Student: The bacterial tRNA threonylcarbamoyladenosine biosynthesis protein TsaE offers a site where exposed backbone, hydrophobic side chains and charges lie close together. How can a minibinder cover the greasy parts while giving the polar groups partners to replace water?

The target sequence is: MMNRRKITLNQQPPVITHSPAETHQWGRQFAKSLVPGTVVALYGELGAGKTHLTQGICAAFNVTEPVTSPTFTLINEYQGDLPIYHFDCYRIHSTWELIDMGAEEYFEGEGICLVEWAERVADILPPDTQHIRLEYI

The starting 67-residue binder is: MKKAIIEINLDSGAMFALIVLEEALGISLVGITQEDLDNNPELKKLFDEAYEQYEKSYKEYRELRKQ

Backbone model:
Amino acid sequence: MMNRRKITLNQQPPVITHSPAETHQWGRQFAKSLVPGTVVALYGELGAGKTHLTQGICAAFNVTEPVTSPTFTLINEYQGDLPIYHFDCYRIHSTWELIDMGAEEYFEGEGICLVEWAERVADILPPDTQHIRLEYI
Amino acid sequence: MKKAIIEINLDSGAMFALIVLEEALGISLVGITQEDLDNNPELKKLFDEAYEQYEKSYKEYRELRKQ
């Protein structure tokens, strides 16, 4: 018989940003906490700042390539201080499509994974994934 | 000037549960606190059930991939 545990939200305090520039800067600061092998999942409506956040994170790792969502290619790879693997799951109809592309190797590797539209592949994201949701208020 | 809220969840089960509940109930849970959840036993029960659903699904996925 297992001990019943208390399940919690396990959230950090929320942050309010007042402009795209603030969201970008928050992304740069947030990135300082990321270690090799971290998976970051991104959620929220288009235009709420996901692109600015992603660009901020990549800038913190000294990525100089253009950072754009890989909607059709599924995965972009950038080289900064460490590899950044940028996924866009918008077109995914089944988690097996992402698995067939080798997502497990990326998630278990030593780079940083940034996963947009992560709700489409939620059940294969590692349990300790860092989840960021942006919404207008 | 538009403001945005950035919510940070460190637990995939919790995030999965929130998304599942939002879809099932047709409501937004953006900004919900642990206190809000703890003070609503019906919602807490559904949250816990969805969280456990994630754990089962992830475990089954990992077992399948070890083949």

Tutor: The binder pairs a strand with the target's backbone and adds contacts from three helices and their loops. All structures and outcomes here are computed predictions, untested by experiment.

Student: The first trial mutates the binder with p.Leu10Asn. This loop leucine lies against target Gln12 and Gln130, with a backbone hydrogen bond to target Asn10. What happens?

Tutor: The score is essentially level, so the parent sequence, our best so far, stays. The asparagine only grazes the target, but binder Asp11 gains a hydrogen bond to target Asn10, which may compensate.

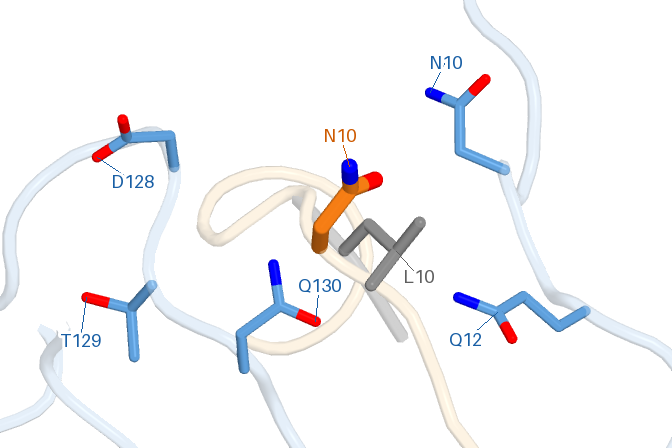
Mutation p.Leu10Asn, with the old side chain gray, the new one orange, and target Asn10, Gln12 and Gln130 blue. Dashes in these pictures mark polar contacts in a single prediction; only those that persist from model to model count as bonds in the text.

Student: What about p.Leu18Asn, in the first helix, where leucine rests against target Leu9?

Tutor: The modelled interface deteriorates. Asparagine makes no lasting target contact, probably because a polar amide is a poor partner for leucine's hydrocarbon side chain.

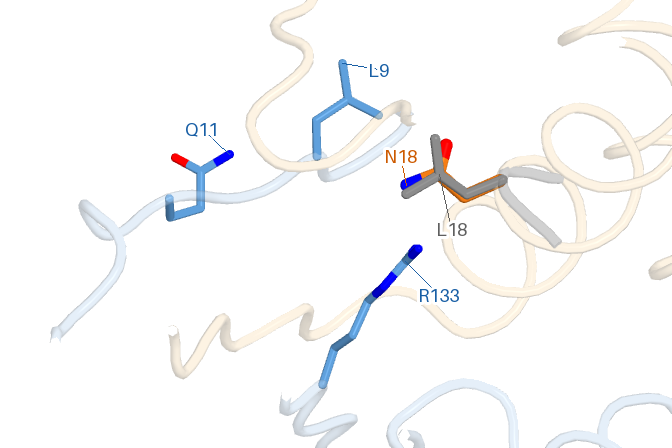
Mutation p.Leu18Asn with target Leu9, Gln11 and Arg133.

Student: Next is p.Ala4Asp + p.Glu52Gln. The strand alanine pairs its backbone with target Thr17, and the third-helix glutamate just brushes target Ile7.

Tutor: This pair is inferior by the score. Aspartate keeps the pairing and adds a hydrogen bond to target Thr23, while glutamine skims target Met2. Stripping water from the aspartate may cost more than that bond repays, but either mutation could be responsible.

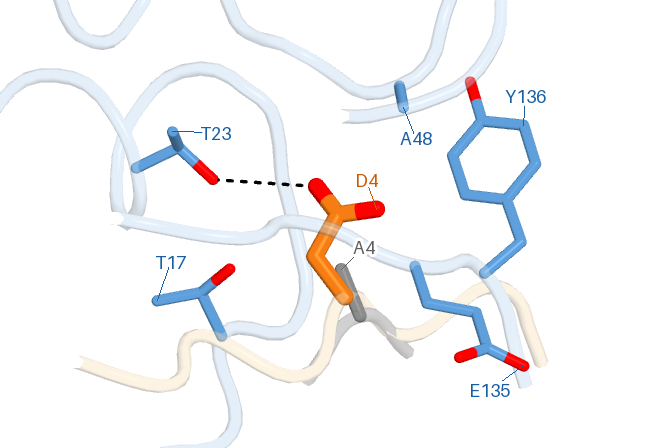
Mutation p.Ala4Asp with target Thr17, Thr23 and Tyr136.

Student: And p.Ala14Ser + p.Tyr61Phe? The first-helix alanine touches target Leu9. The third-helix tyrosine meets target Ile99, Glu104 and Ile124, hydrogen bonding to the glutamate.

Tutor: The modelled interface deteriorates. Serine has no stable contact, and phenylalanine keeps the packing but lacks the hydroxyl for the hydrogen bond. Either loss might matter.

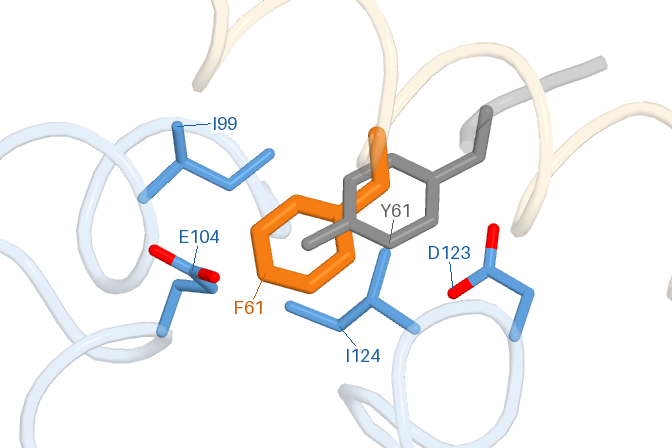
Mutation p.Tyr61Phe with target Ile99, Glu104 and Ile124.

Student: How does p.Asp11Asn fare? That loop aspartate sits against target Asn10.

Tutor: By the score, it is inferior. Asparagine touches the same residue, so the local contacts don't explain why removing the charge hurts.

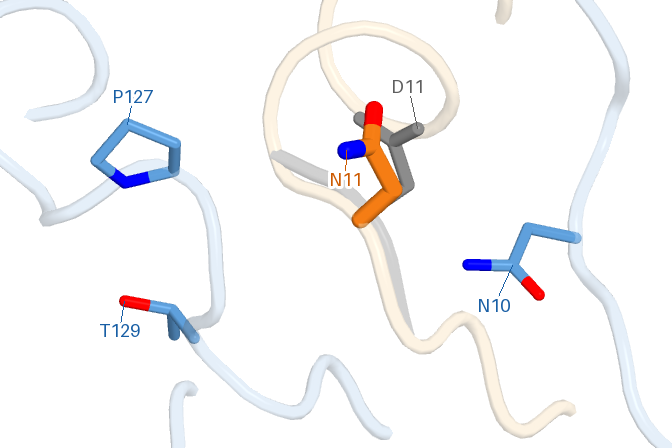
Mutation p.Asp11Asn with target Asn10, Pro127 and Thr129.

Student: Take p.Glu22Asp + p.Gln34Thr. The first-helix glutamate forms a salt bridge with target Arg133. The second-helix glutamine contacts target Thr8 and Leu9, hydrogen bonding to the latter's backbone.

Tutor: The variant is far inferior by the score, and it cannot be placed reliably on the target. Both side chains become shorter and might fall short of their partners, but there are no trustworthy contacts to confirm that.

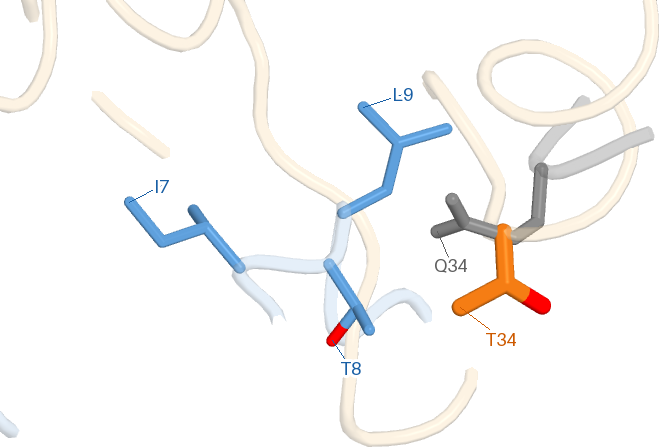
Mutation p.Gln34Thr, superimposed on the parent's pose, with target Ile7, Thr8 and Leu9.

Student: What of p.Ala4Val, at the strand alanine whose backbone pairs with target Thr17?

Tutor: The modelled interface improves, and this becomes the parent sequence. Valine keeps the pairing and reaches target Leu134 and Tyr136. Its branched, nonpolar side chain suits a strand and probably fills space that alanine leaves empty. Elsewhere, binder Ser28 gains a hydrogen bond to target Glu135.

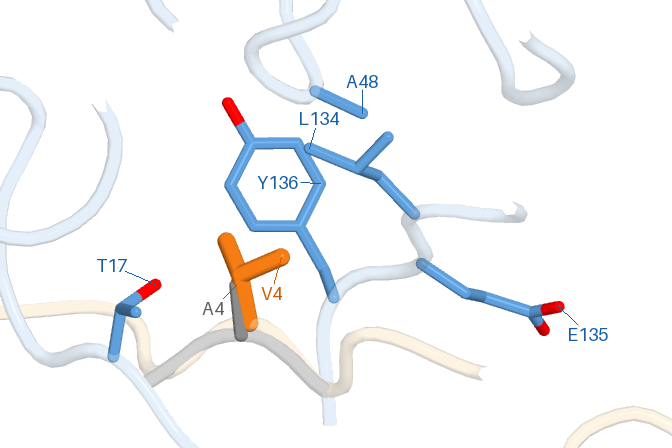
Mutation p.Ala4Val with target Thr17, Leu134 and Tyr136.

Student: Now p.Val30Lys + p.Tyr58Arg. The loop valine lies across target Arg133 and Glu135, and the third-helix tyrosine against target Ile124 and Pro127.

Tutor: The modelled interface deteriorates sharply. Lysine and arginine hydrogen bond to the backbones of target Tyr136 and Leu125, respectively, but give up target Arg133 and Ile124. Charge repulsion between the lysine and target Arg133 is one plausible cause, and losing the aromatic ring is another.

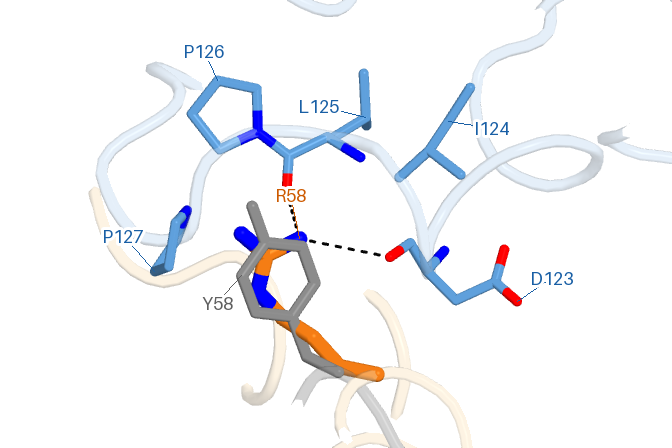
Mutation p.Tyr58Arg with target Ile124, Leu125 and Pro127.

Student: What does p.Ile8Ser do? This strand isoleucine contacts target Gln12 and Trp26 and pairs with the glutamine's backbone.

Tutor: It leaves the design far inferior by the score. Serine retains the backbone bond but neither packing contact, suggesting that this position needs hydrophobic bulk as well as strand pairing.

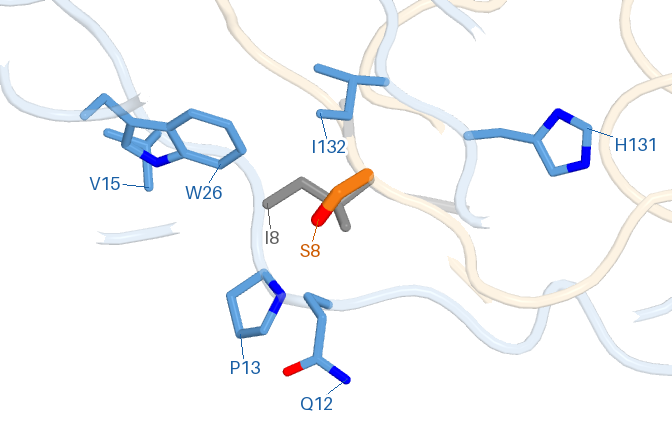
Mutation p.Ile8Ser with target Gln12, Val15 and Trp26.

Student: Then p.Ile8Ser + p.Val30Asn changes that same isoleucine along with the valine beside target Arg133 and Glu135.

Tutor: Again the modelled interface deteriorates greatly. Asparagine hydrogen bonds to both of those residues, and serine does touch target Trp26 this time, but binder Leu10 loses its contacts with target Asn10 and Gln12. The added polar bonds apparently cannot make up for the isoleucine.

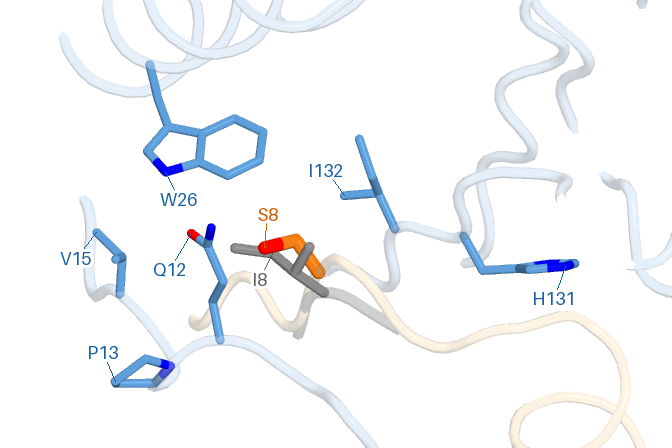
Mutation p.Ile8Ser in the double variant, with target Gln12, Val15 and Trp26.

Student: Consider p.Leu10His + p.Phe47Val. The leucine meets target Asn10, Gln12 and Gln130, while the third-helix phenylalanine covers target Ile7, Thr8 and Leu9.

Tutor: That combination is far inferior by the score. Histidine keeps the same partners, now hydrogen bonding to target Gln12, whereas valine has no persistent contact. Uncovering the target's loop is a likely cost, though this trial doesn't isolate it.

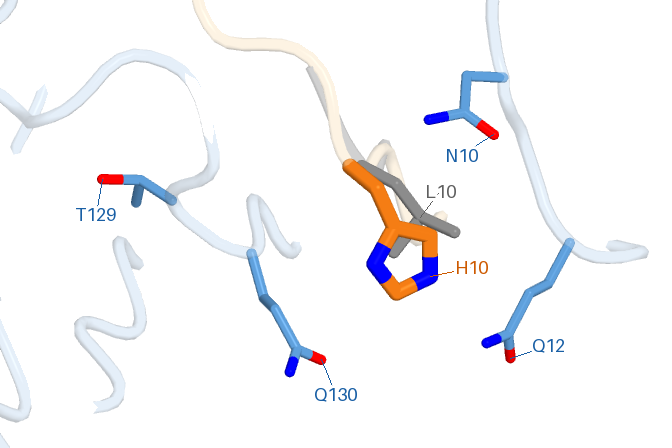
Mutation p.Leu10His with target Asn10, Gln12 and Gln130.

Student: And p.Lys3Leu + p.Glu52Ser? The lysine, just before the strand, touches target Ile16, His18 and Ile137. In this parent sequence the glutamate rests on target Ile7.

Tutor: The modelled interface deteriorates. Leucine preserves the lysine's contacts, while serine lets go of target Ile7. That loss or the altered charges could be responsible.

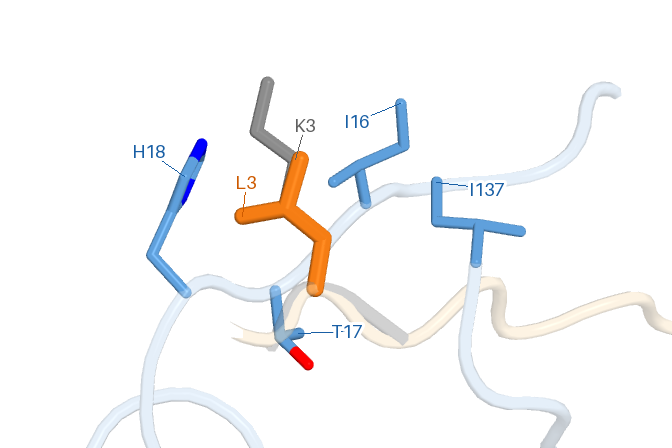
Mutation p.Lys3Leu with target Ile16, His18 and Ile137.

Student: How about p.Ser28Ala, at the loop serine that hydrogen bonds to target Glu135?

Tutor: By the score, it is far inferior. Alanine has no hydroxyl to offer, and the backbone bond between binder Ile8 and target Gln12 also disappears. The serine may help seat the binder beyond its own contact.

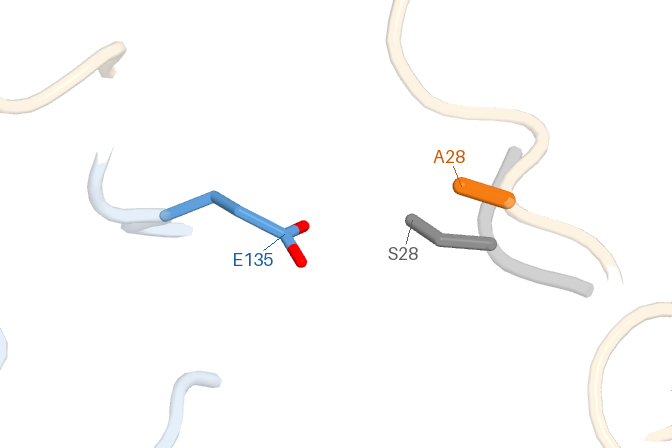
Mutation p.Ser28Ala with target Glu135.

Student: What follows from p.Val30His, replacing the valine against target Arg133 and Glu135?

Tutor: The result is inferior by the score. Histidine keeps both contacts and hydrogen bonds to the glutamate, but binder Glu7 loses its salt bridge to target Arg133. The larger ring may disturb that charged network.

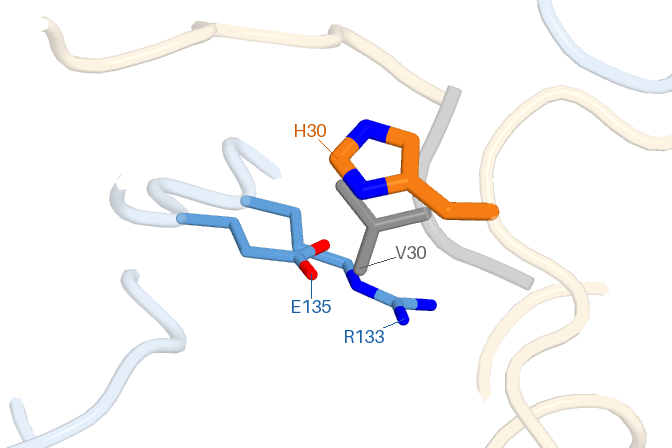
Mutation p.Val30His with target Arg133 and Glu135.

Student: Next is p.Glu22Met + p.Tyr58Phe. The glutamate pairs with target Arg133, and the tyrosine contacts target Ile124 and Pro127.

Tutor: This variant is far inferior by the score, with a placement too uncertain for reading contacts. Both trials that replace binder Glu22 end this way, which points to its salt bridge, although each carries a second mutation.

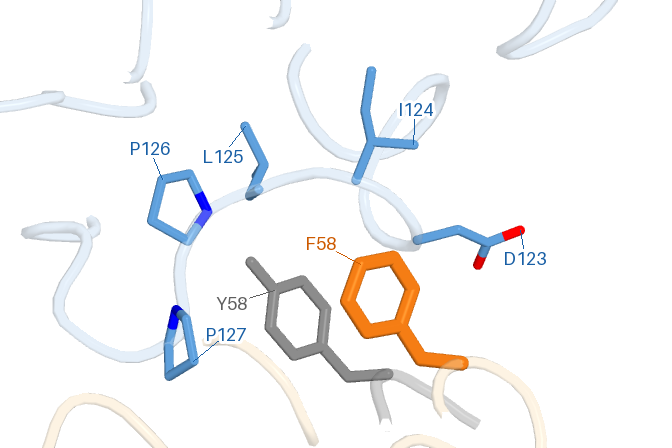
Mutation p.Tyr58Phe, superimposed on the parent's pose, with target Ile124, Pro126 and Pro127.

Student: What about p.Asn9Ile + p.Val30Ile? The strand asparagine touches and hydrogen bonds to target Gln11 and pairs its backbone with target His131. The valine again lies on target Arg133 and Glu135.

Tutor: The pair is superior by the score, and both join the parent sequence. The isoleucines keep those contacts except the hydrogen bond to target Gln11, which now bonds to the backbones of binder Ile32 and Gln34. That exchange or the extra nonpolar surface may help, but neither mutation can take the credit alone.

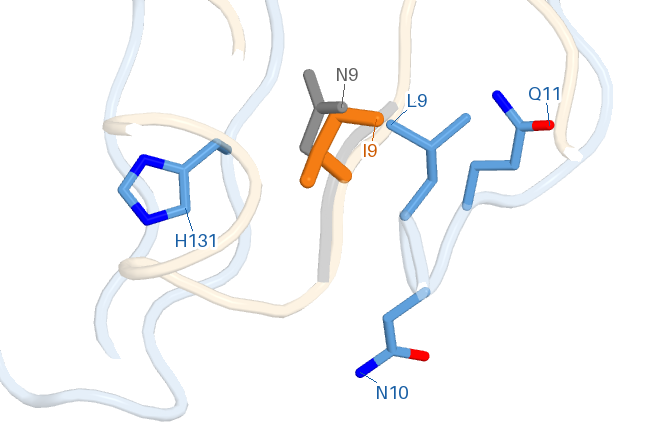
Mutation p.Asn9Ile with target Leu9, Gln11 and His131.

Student: And p.Ile19Phe + p.Tyr54Asp? The first-helix isoleucine meets target Tyr43, while the third-helix tyrosine now only grazes target Leu125, Pro126 and Pro127.

Tutor: The modelled interface improves, so both are carried forward. Phenylalanine contacts target Tyr43 and Arg133, and aspartate has no regular target partner. An aromatic ring can suit both a tyrosine and arginine's flat, charged group, which may explain the gain, though the two mutations aren't tested separately.

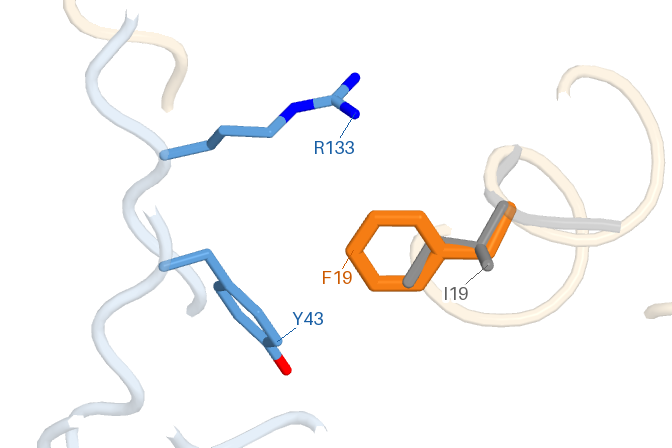
Mutation p.Ile19Phe with target Tyr43 and Arg133.

Student: Which design is best overall?

Tutor: The one carrying p.Ala4Val + p.Asn9Ile + p.Ile19Phe + p.Val30Ile + p.Tyr54Asp. It is far superior to the start by the score, and its interface is predicted with confidence.

Its sequence is: MKKVIIEIILDSGAMFALFVLEEALGISLIGITQEDLDNNPELKKLFDEAYEQDEKSYKEYRELRKQ

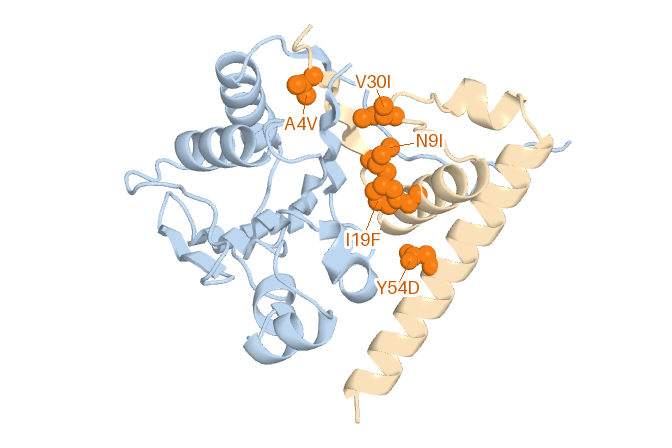
The final complex, with the target pale blue, the binder pale orange, and side chains that differ from the start as orange spheres.

Student: So what does this target want from a binder?

Tutor: The predictions favor a backbone-paired strand bearing branched hydrophobic side chains, especially binder Val4 against target Leu134 and Tyr136, and binder Ile8 against target Trp26. They also favor nonpolar cover for target Leu9, from binder Leu18 and probably Ala14 and Phe47.

Around target Arg133 and Glu135, they favor the hydroxyl of binder Ser28, apparently together with salt bridges from binder Glu7 and Glu22 and valine or isoleucine at position 30. Binder Ile9, Phe19, Asp54, Tyr58 and Tyr61 have support only from paired mutations, and aspartate is preferred to asparagine at position 11 for unclear reasons.

They argue against putting small polar residues at binder positions 8 and 18, against histidine at 30, and, less directly, against shortening or neutralizing binder Glu22. In these models, a new hydrogen bond seldom pays for lost packing or a broken salt bridge.